The target was the thiosulfate sulfurtransferase GlpE from Pseudomonadota.

Target sequence: MRTAVLGLALALLLTPAFAGDYQPVDVTKLPEVKQSKLGLYLSAPEAYKMKSEGGAKVLFVDIRTKGEFLFLGTPTVIDQNIPYMEIDDPASWDKKNNRYTMSPNSDFVGAISALATHMNRAKSDPIILICRSGDRSSRAANLLQEAGYTKVYSVVDGFEGDMSPAGRRDVNGWKNANLPWTYKITEGQAYIR

Starting minibinder sequence: GKTPEEQYLEARQQLATVTFQYKHAKESDDKYYNLEGMKRQLKRLTRKFLRALKNYILDALFN

Predicted complex (target, then binder):
């Protein structure tokens, strides 16, 4: 009985370092930083459904940095990593926010257009954009709208999701929804420019 | 290599892309952007664009 109690306590210590179930996103109550002019929003599960049903007719683009793509993994169903912005090189520091500065990828629209051409897609065909937590993808949707794309969806909870009050990304997003993702990226998905 | 027209169109799109993002960064309190770095990037892209435009015009005049 004492051995079983110790075994149960040890099992509890070895199980979740991670708290929380996936918390569905209410797309009708998005913070301003996640809003886009087109107003086309998907949760991570909805993005997976749309890509699974649409196949090659729906572009699904991971717009995170190459470093995020390489080290944090990516959805298995993405077509390509095309960074919206990158960490500056040489590096620069933002003292106000305690982070490396980042700059636009000037090739972003051209790279999206090249992917669309390669996949035989028009500007009126759907594109799904995923980033870490939905901020960059909303901005990128506005940029693509300016370039003439009319069906640009933002994954509002992103790959890793929103931050909890405890400072962890454990409440929503692709990973927390247990959707298919991998650390094993391919050359066809990689951004080589 | 790229034709003068292709270089012009590429340079035009690169400049437009960063111009859009710079305008957004100025209009928001978005802490991800390096505004001074973006100004330098815009200067380089503007010079690249003007050179590519000149080369495209010259090519069109002589072909």
């Amino acid at each position: 009985m004492r051995t079983a109690v110790l075994g149960l306590a040890l099992a509890l210590l070895l199980t979740p370092a991670f708290a929380g179930d996936y918390q569905p996103v209410d797309v009708t109550k998005l913070p301003e930083v996640k809003q886009s002019k087109l107003g086309l929003y998907l949760s991570a599960p909805e993005a997976y459904k749309m890509k699974s049903e649409g196949g090659a007719k729906v572009l699904f683009v991971d717009i995170r940095t190459k470093g995020e793509f390489l080290f944090l993994g990516t959805p298995t169903v993405i077509d390509q990593n095309i960074p919206y912005m990158e960490i500056d090189d040489p590096a620069s520091w933002d003292k106000k926010n305690n982070r490396y500065t980042m700059s636009p990828n000037s090739d972003f629209v051209g790279a999206i257009s090249a992917l669309a051409t390669h996949m035989n897609r028009a500007k009126s065909d759907p594109i799904i954009l995923i980033c870490r937590s939905g901020d960059r993808s909303s901005r990128a949707a506005n940029l693509l709208q300016e370039a003439g794309y009319t069906k640009v969806y933002s994954v509002v909870d992103g790959f890793e999701g929103d931050m909890s009050p405890a400072g962890r990304r454990d409440v929503n997003g692709w990973k927390n929804a247990n959707l298919p993702w991998t650390y094993k990226i391919t050359e066809g998905q990689a951004y080589i420019r | 290599g790229k034709t003068p027209e292709e270089q012009y169109l590429e340079a035009r799109q690169q400049l437009a892309t960063v111009t859009f993002q710079y305008k957004h960064a100025k209009e928001s309190d978005d802490k991800y952007y390096n505004l001074e770095g973006m100004k330098r990037q815009l200067k380089r892209l503007t010079r690249k664009f003007l050179r590519a435009l000149k080369n495209y015009i010259l090519d069109a005049l002589f072909n």

All structures here were generated by a model, and all effects on binding were predicted from them rather than measured.

## Mutant 1: K31→P

K31, in the loop between the binder's helices, rested against the target's N97 and R99. Replacing it with proline was predicted to be neutral, and the starting design remained the baseline. P31 gave up that packing but made a backbone hydrogen bond to the target's R99, which suggested that the lysine side chain was dispensable.

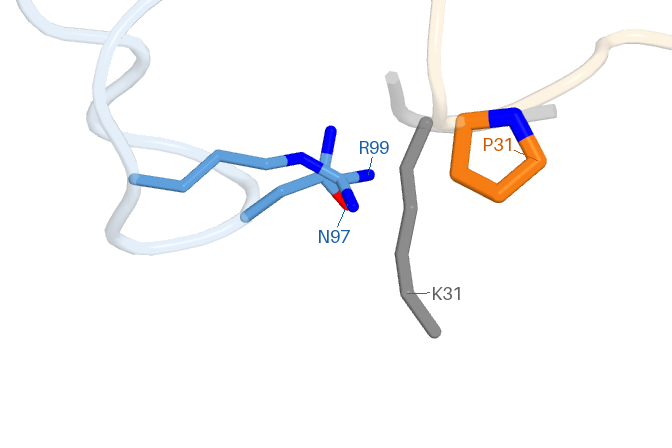
The binder's K31→P mutation beside target N97 and R99, with the old side chain in gray, the new one in orange and the target's residues in blue. These views use one predicted model apiece and draw its polar contacts as dashes; the description keeps to bonds found in a majority of the models.

## Mutant 2: Q41→W

On the binder's second helix, Q41 formed a hydrogen bond to the backbone of the target's P104. With tryptophan in its place, the mutant was expected to be a far weaker binder and was dropped. The model could no longer place it reliably on the target. The large, rigid indole ring may not have fitted where a slender glutamine had.

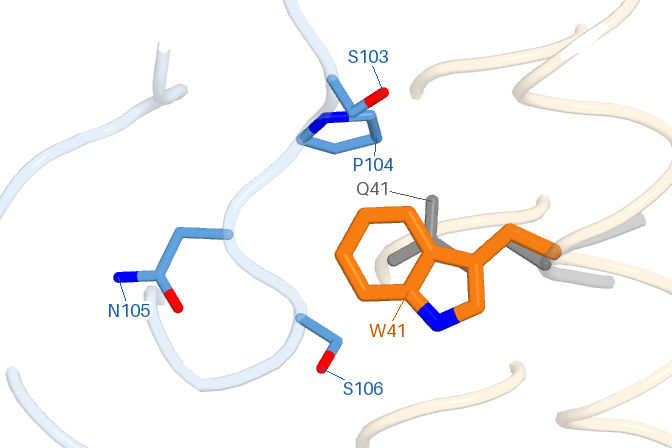
Q41→W on the binder, shown with target S103, P104, N105 and S106.

## Mutant 3: D29→S

D29→S removed a negative charge from a binder loop position that had no lasting contact with the target. The modelled interface was about as good as before, so the baseline stood. Serine also stayed out of contact. Nearby, the binder's Y32 gained a backbone-to-backbone hydrogen bond with the target's M102, though without evident benefit.

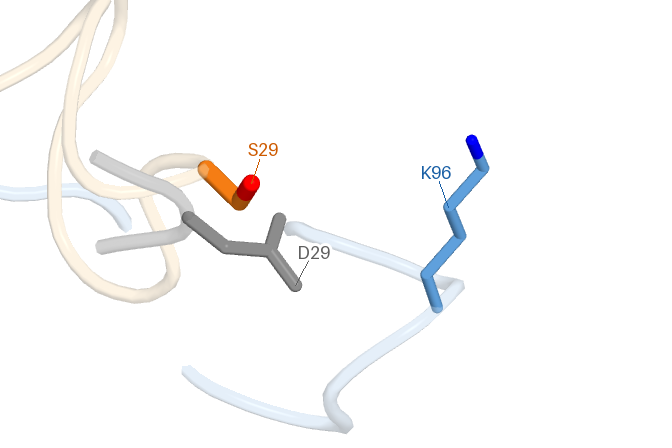
The binder's D29→S mutation, with target K96.

## Mutant 4: M38→I

M38, on the binder's second helix, lay against the target's P104. A change to isoleucine was predicted to leave binding much the same and was not kept. I38 still met P104, apparently an adequate hydrophobic substitute. Elsewhere, the binder's Y32 gained a backbone hydrogen bond with the target's M102, while the binder's Q21 lost touch with the target's L143.

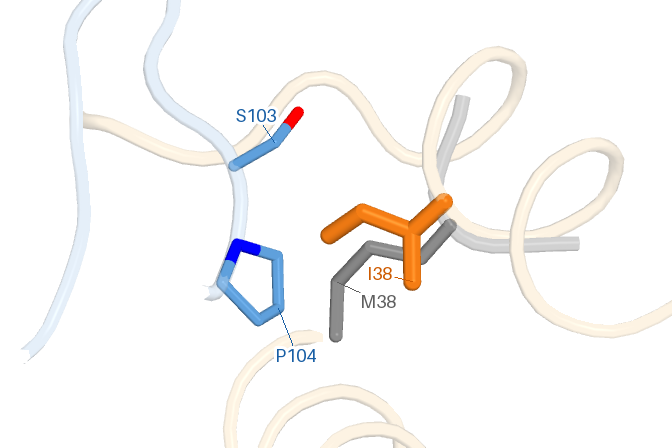
A close view of binder M38→I with target S103 and P104.

## Mutant 5: Y32→K

The binder's loop residue Y32 leaned on the target's M85, and Y32→K exchanged its aromatic ring for a flexible, positively charged chain. By the model, this mutant was less likely to bind, and it was set aside. No dependable bound arrangement emerged. A plausible reason was that lysine made a poor partner for the nonpolar methionine.

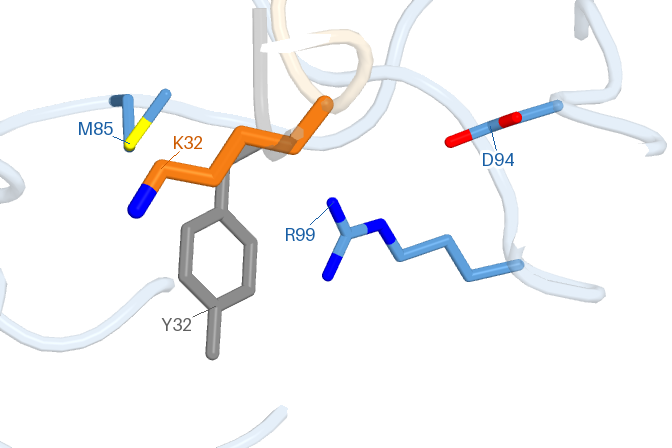
Binder Y32→K among target M85, D94 and R99.

## Mutant 6: Q41→M

Q41→M replaced the binder amide that bonded to the backbone of the target's P104 with a nonpolar chain of similar length. The predicted effect was neutral, leaving the baseline in place. M41 packed against P104 instead of bonding to it. Set beside the tryptophan result, this suggested that a slim, flexible shape mattered more here than the hydrogen bond itself.

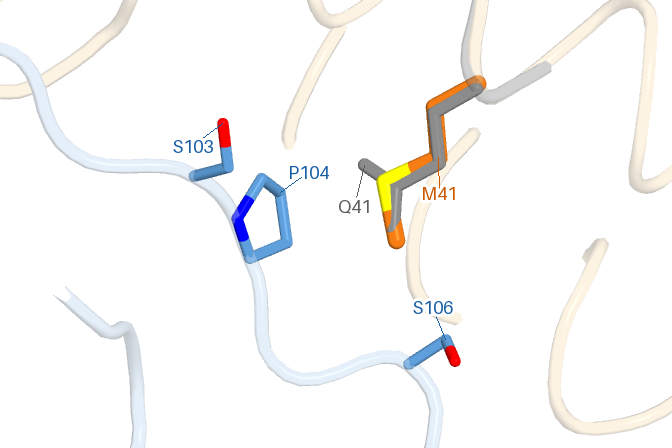
Q41→M on the binder, alongside target S103, P104 and S106.

## Mutant 7: K31→D

K31→D reversed the charge of the binder loop residue that touched the target's N97 and R99. The mutant was expected to bind about as well as the baseline and was not carried forward. D31 formed a salt bridge with the target's K96 and a backbone hydrogen bond to R99. Salt bridges often gain little over contact with water, which might explain why lysine, proline and aspartate all fared alike.

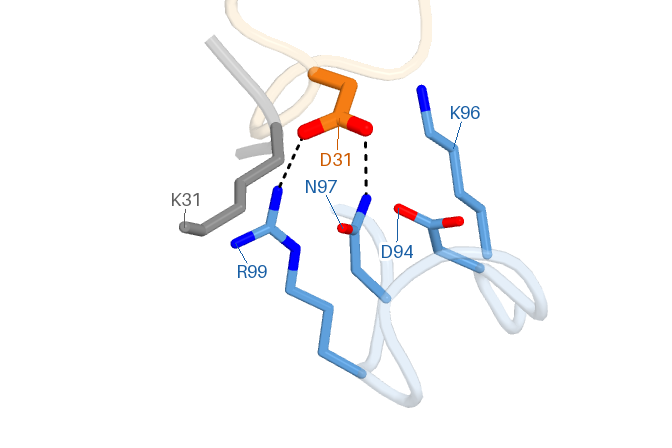
The binder's K31→D mutation with target D94, K96, N97 and R99.

## Mutant 8: L45→R

L45, on the binder's second helix, only grazed the target's S106. Arginine at this position was predicted to be deleterious, so leucine stayed. The mutant's placement on the target became uncertain, leaving no contacts to explain the result. Perhaps a long, charged side chain was hard to accommodate even at the edge of the interface.

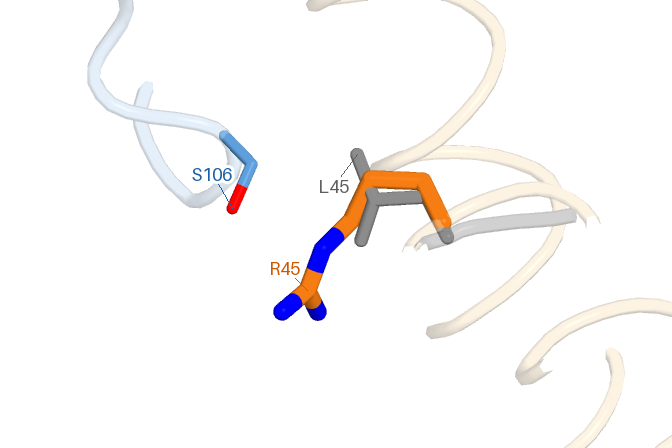
Binder L45→R next to target S106.

## Mutant 9: T17→V

In the binder's first helix, T17 sat against the target's S106, V109 and L143. T17→V swapped its hydroxyl for a methyl group, with little change in shape. The modelled interface neither improved nor deteriorated appreciably, and threonine was retained.

V17 kept S106 and V109 but lost L143. The binder's Q21 also lost L143, and its Q21 and Y33 no longer made hydrogen bonds to the target's Y84. A new backbone hydrogen bond between binder Y32 and target M102 may have offset some of these losses.

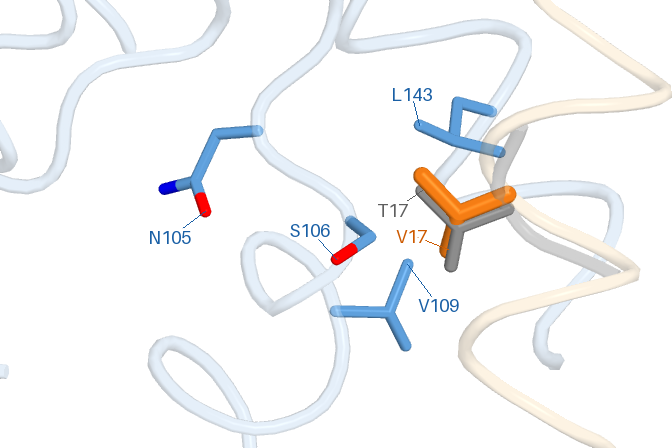
T17→V on the binder, with target N105, S106, V109 and L143.

## Mutant 10: M38→R

M38→R put a charged group where the binder's methionine had covered the target's P104. This was predicted to weaken binding greatly, and the mutant was discarded. The model found no convincing way to seat it. Since isoleucine had been tolerated, the likely problem was arginine's charge or length: the nonpolar ring of proline offers nothing to repay stripping water from a guanidinium group.

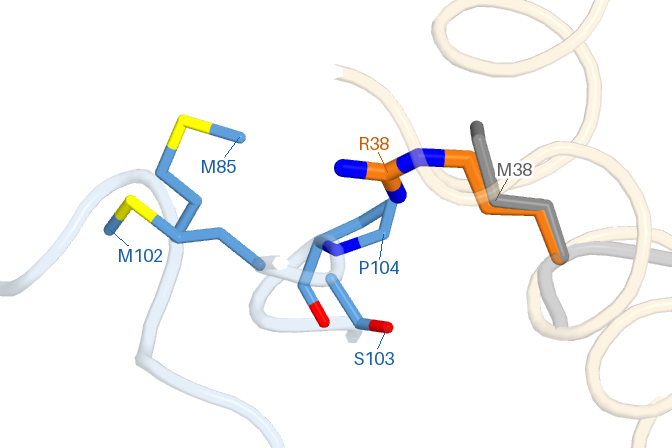
Binder M38→R, overlaid on the baseline's pose, with target M85, M102, S103 and P104.

## Mutant 11: H24→E

H24, in the binder's first helix, lay against the target's R139 and formed a hydrogen bond with it. With glutamate there, the design was expected to be a stronger binder, and H24→E entered the baseline. E24 made a salt bridge with R139 and a hydrogen bond to the target's N142. A negative charge probably suited this part of the target, with R139 and K37 nearby, better than a mostly uncharged histidine had.

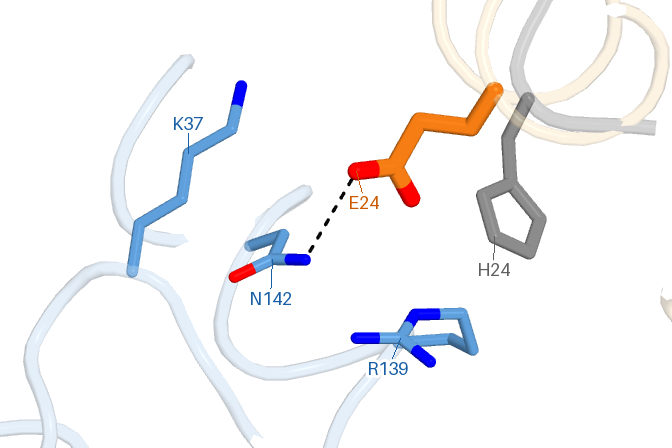
The binder's H24→E mutation near target K37, R139 and N142.

## Mutant 12: F20→L

One helical turn from E24, the binder's F20 spread across the target's N142, L143 and E146. When it was shortened to leucine, the modelled interface deteriorated relative to the new baseline, so phenylalanine was kept. L20 reached L143 and E146 but not N142, and the binder's E24 lost its hydrogen bond to N142 as well. The broad ring seemed both to cover more of the target helix and to support its neighbor's interaction.

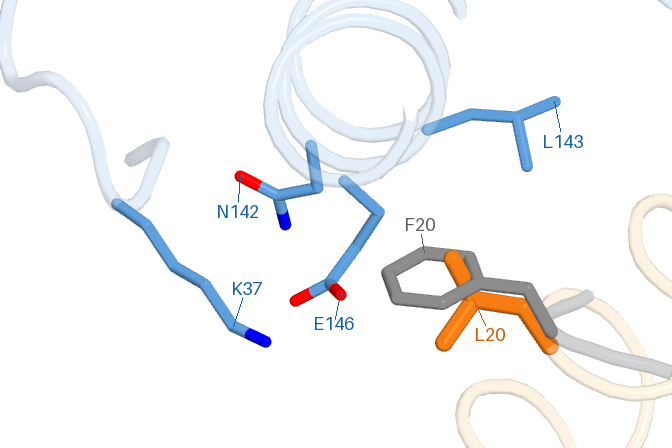
Binder F20→L with target K37, N142, L143 and E146.

## Mutant 13: Y32→L

In the baseline carrying E24, the binder's Y32 touched the target's M85 and R136. Y32→L was predicted to be beneficial and was carried forward. L32 preserved those contacts and also reached the target's R139, although binder T17 slipped away from target S106. A compact hydrophobic side chain may have nestled better among the methionine and the nonpolar stems of the arginines. Their positive charge would also help explain the earlier result with lysine.

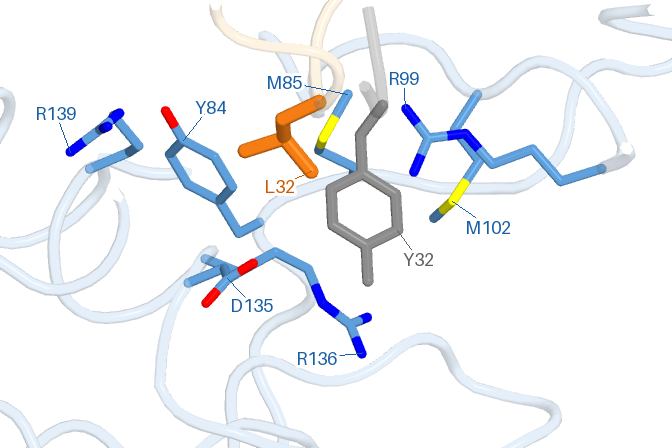
Y32→L on the binder, amid target Y84, M85, R99, M102, D135, R136 and R139.

## Mutant 14: Q21→M

Q21, in the binder's first helix, was tucked against the target's Y84, P104 and L143, with a hydrogen bond to Y84. Methionine at this position was predicted to strengthen binding, and it joined E24 and L32 in the baseline.

M21 touched the same residues without the hydrogen bond. In addition, binder T17 regained target S106, and binder Q41 settled against target P104. This largely nonpolar pocket probably favored methionine because the amide's hydrogen bond had not fully paid for burying a polar group.

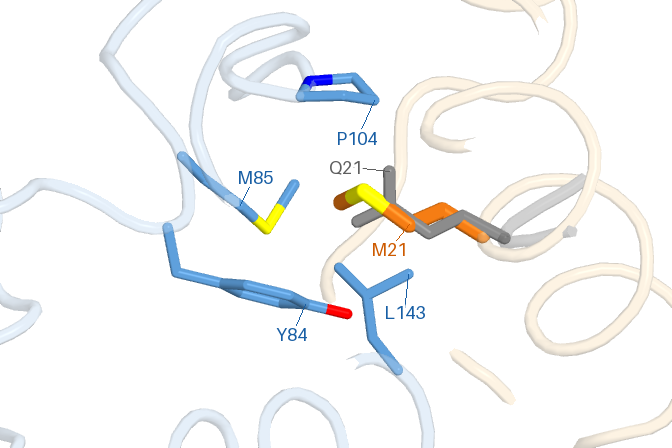
A close view of binder Q21→M with target Y84, M85, P104 and L143.

## Mutant 15: M38→V

M38→V placed a short, branched side chain at the binder position resting on the target's P104. The model judged this mutant less likely to bind than the baseline, and methionine remained. V38 still touched P104, as the binder's Y33 now did too, so the contacts alone did not explain the decline. Valine may have filled the space less fully than methionine or isoleucine, though isoleucine had been tested on an earlier baseline.

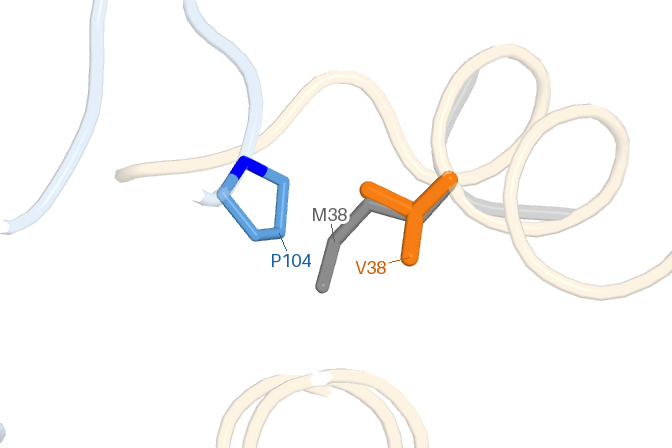
The binder's M38→V mutation beside target P104.

## Mutant 16: N55→R

N55 lay far along the binder's second helix and made no persistent contact with the target. Its mutation to arginine was predicted to be neutral and was not adopted. R55 found no partner on the target either, and was presumably too distant for the added charge to matter.

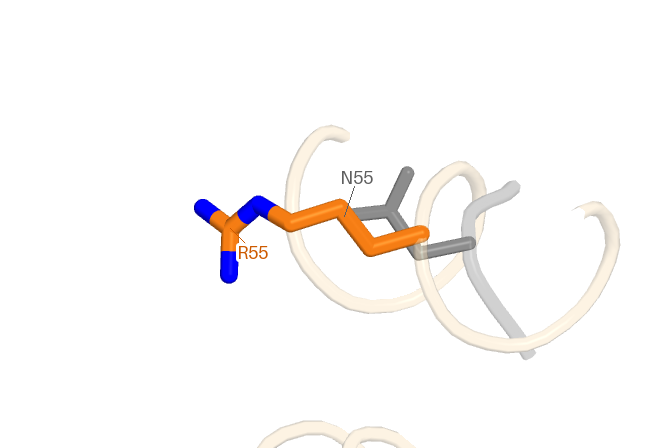
N55→R on the binder, with no target residue near enough to be drawn.

## Mutant 17: Q41→V

By now, the binder's Q41 both pressed against the target's P104 and formed a hydrogen bond to its backbone. Q41→V was predicted to weaken binding, so glutamine stayed. V41 made no sustained contact with the target. Valine was probably too short to span a gap that glutamine and methionine had each bridged.

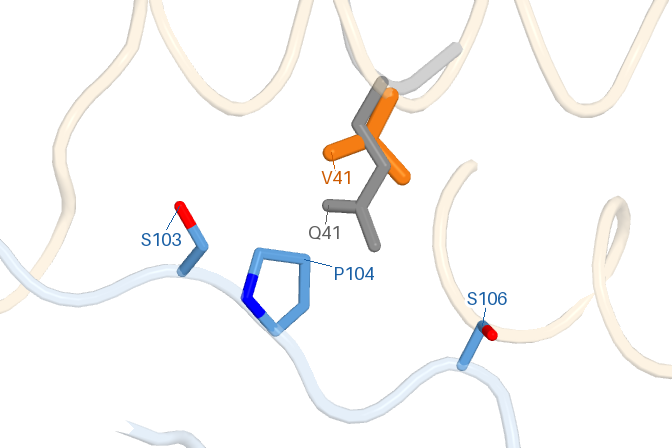
Binder Q41→V with target S103, P104 and S106.

## The resulting design

The best design was mutant 14, which combined Q21→M, H24→E and Y32→L. It was expected to be a far stronger binder than the starting design, and its interface was modelled with confidence.

Final sequence: GKTPEEQYLEARQQLATVTFMYKEAKESDDKLYNLEGMKRQLKRLTRKFLRALKNYILDALFN

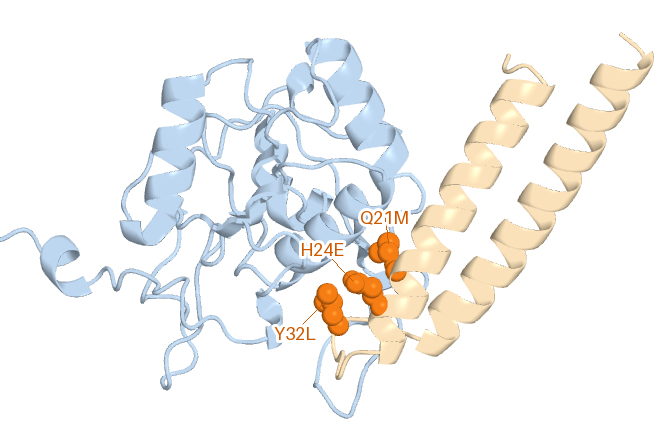
The whole final complex, with the target in pale blue, the binder in pale orange and the side chains that differ from the start as orange spheres.

## What the predictions favored

On the binder's first helix, the predictions favored nonpolar packing next to a negative charge. Methionine at 21 suited the pocket formed by the target's Y84, P104 and L143, and phenylalanine at 20 covered the target's N142, L143 and E146 more fully than leucine. Glutamate at 24 bonded to N142 and paired with a basic target residue. That partner was R139 at first but K37 in the final model, so matching the local charge may have mattered more than any particular salt bridge. The binder's Q13, Q14, T17 and V18 extended the interface over the target's P104 to G110 stretch, though only T17 was varied.

In the binder's loop, position 32 did best with leucine against the target's M85 and R136, while positions 29 and 31 tolerated the changes tried. The binder's Y33 and N34 also contacted the target but went untested. On the second helix, the target's P104 called for a sufficiently large hydrophobic residue at binder position 38, such as methionine or isoleucine, and a long, slim one at 41, such as glutamine or methionine.

The predictions argued against positive charges at binder positions 32, 38 and 45, against shrinking 20 to leucine or either 38 or 41 to valine, and against a bulky ring at 41. Overall, they favored a binder that fitted closely around the target's Y84, M85, P104 and L143, largely through nonpolar side chains, and offered an acidic residue to the basic patch beside them.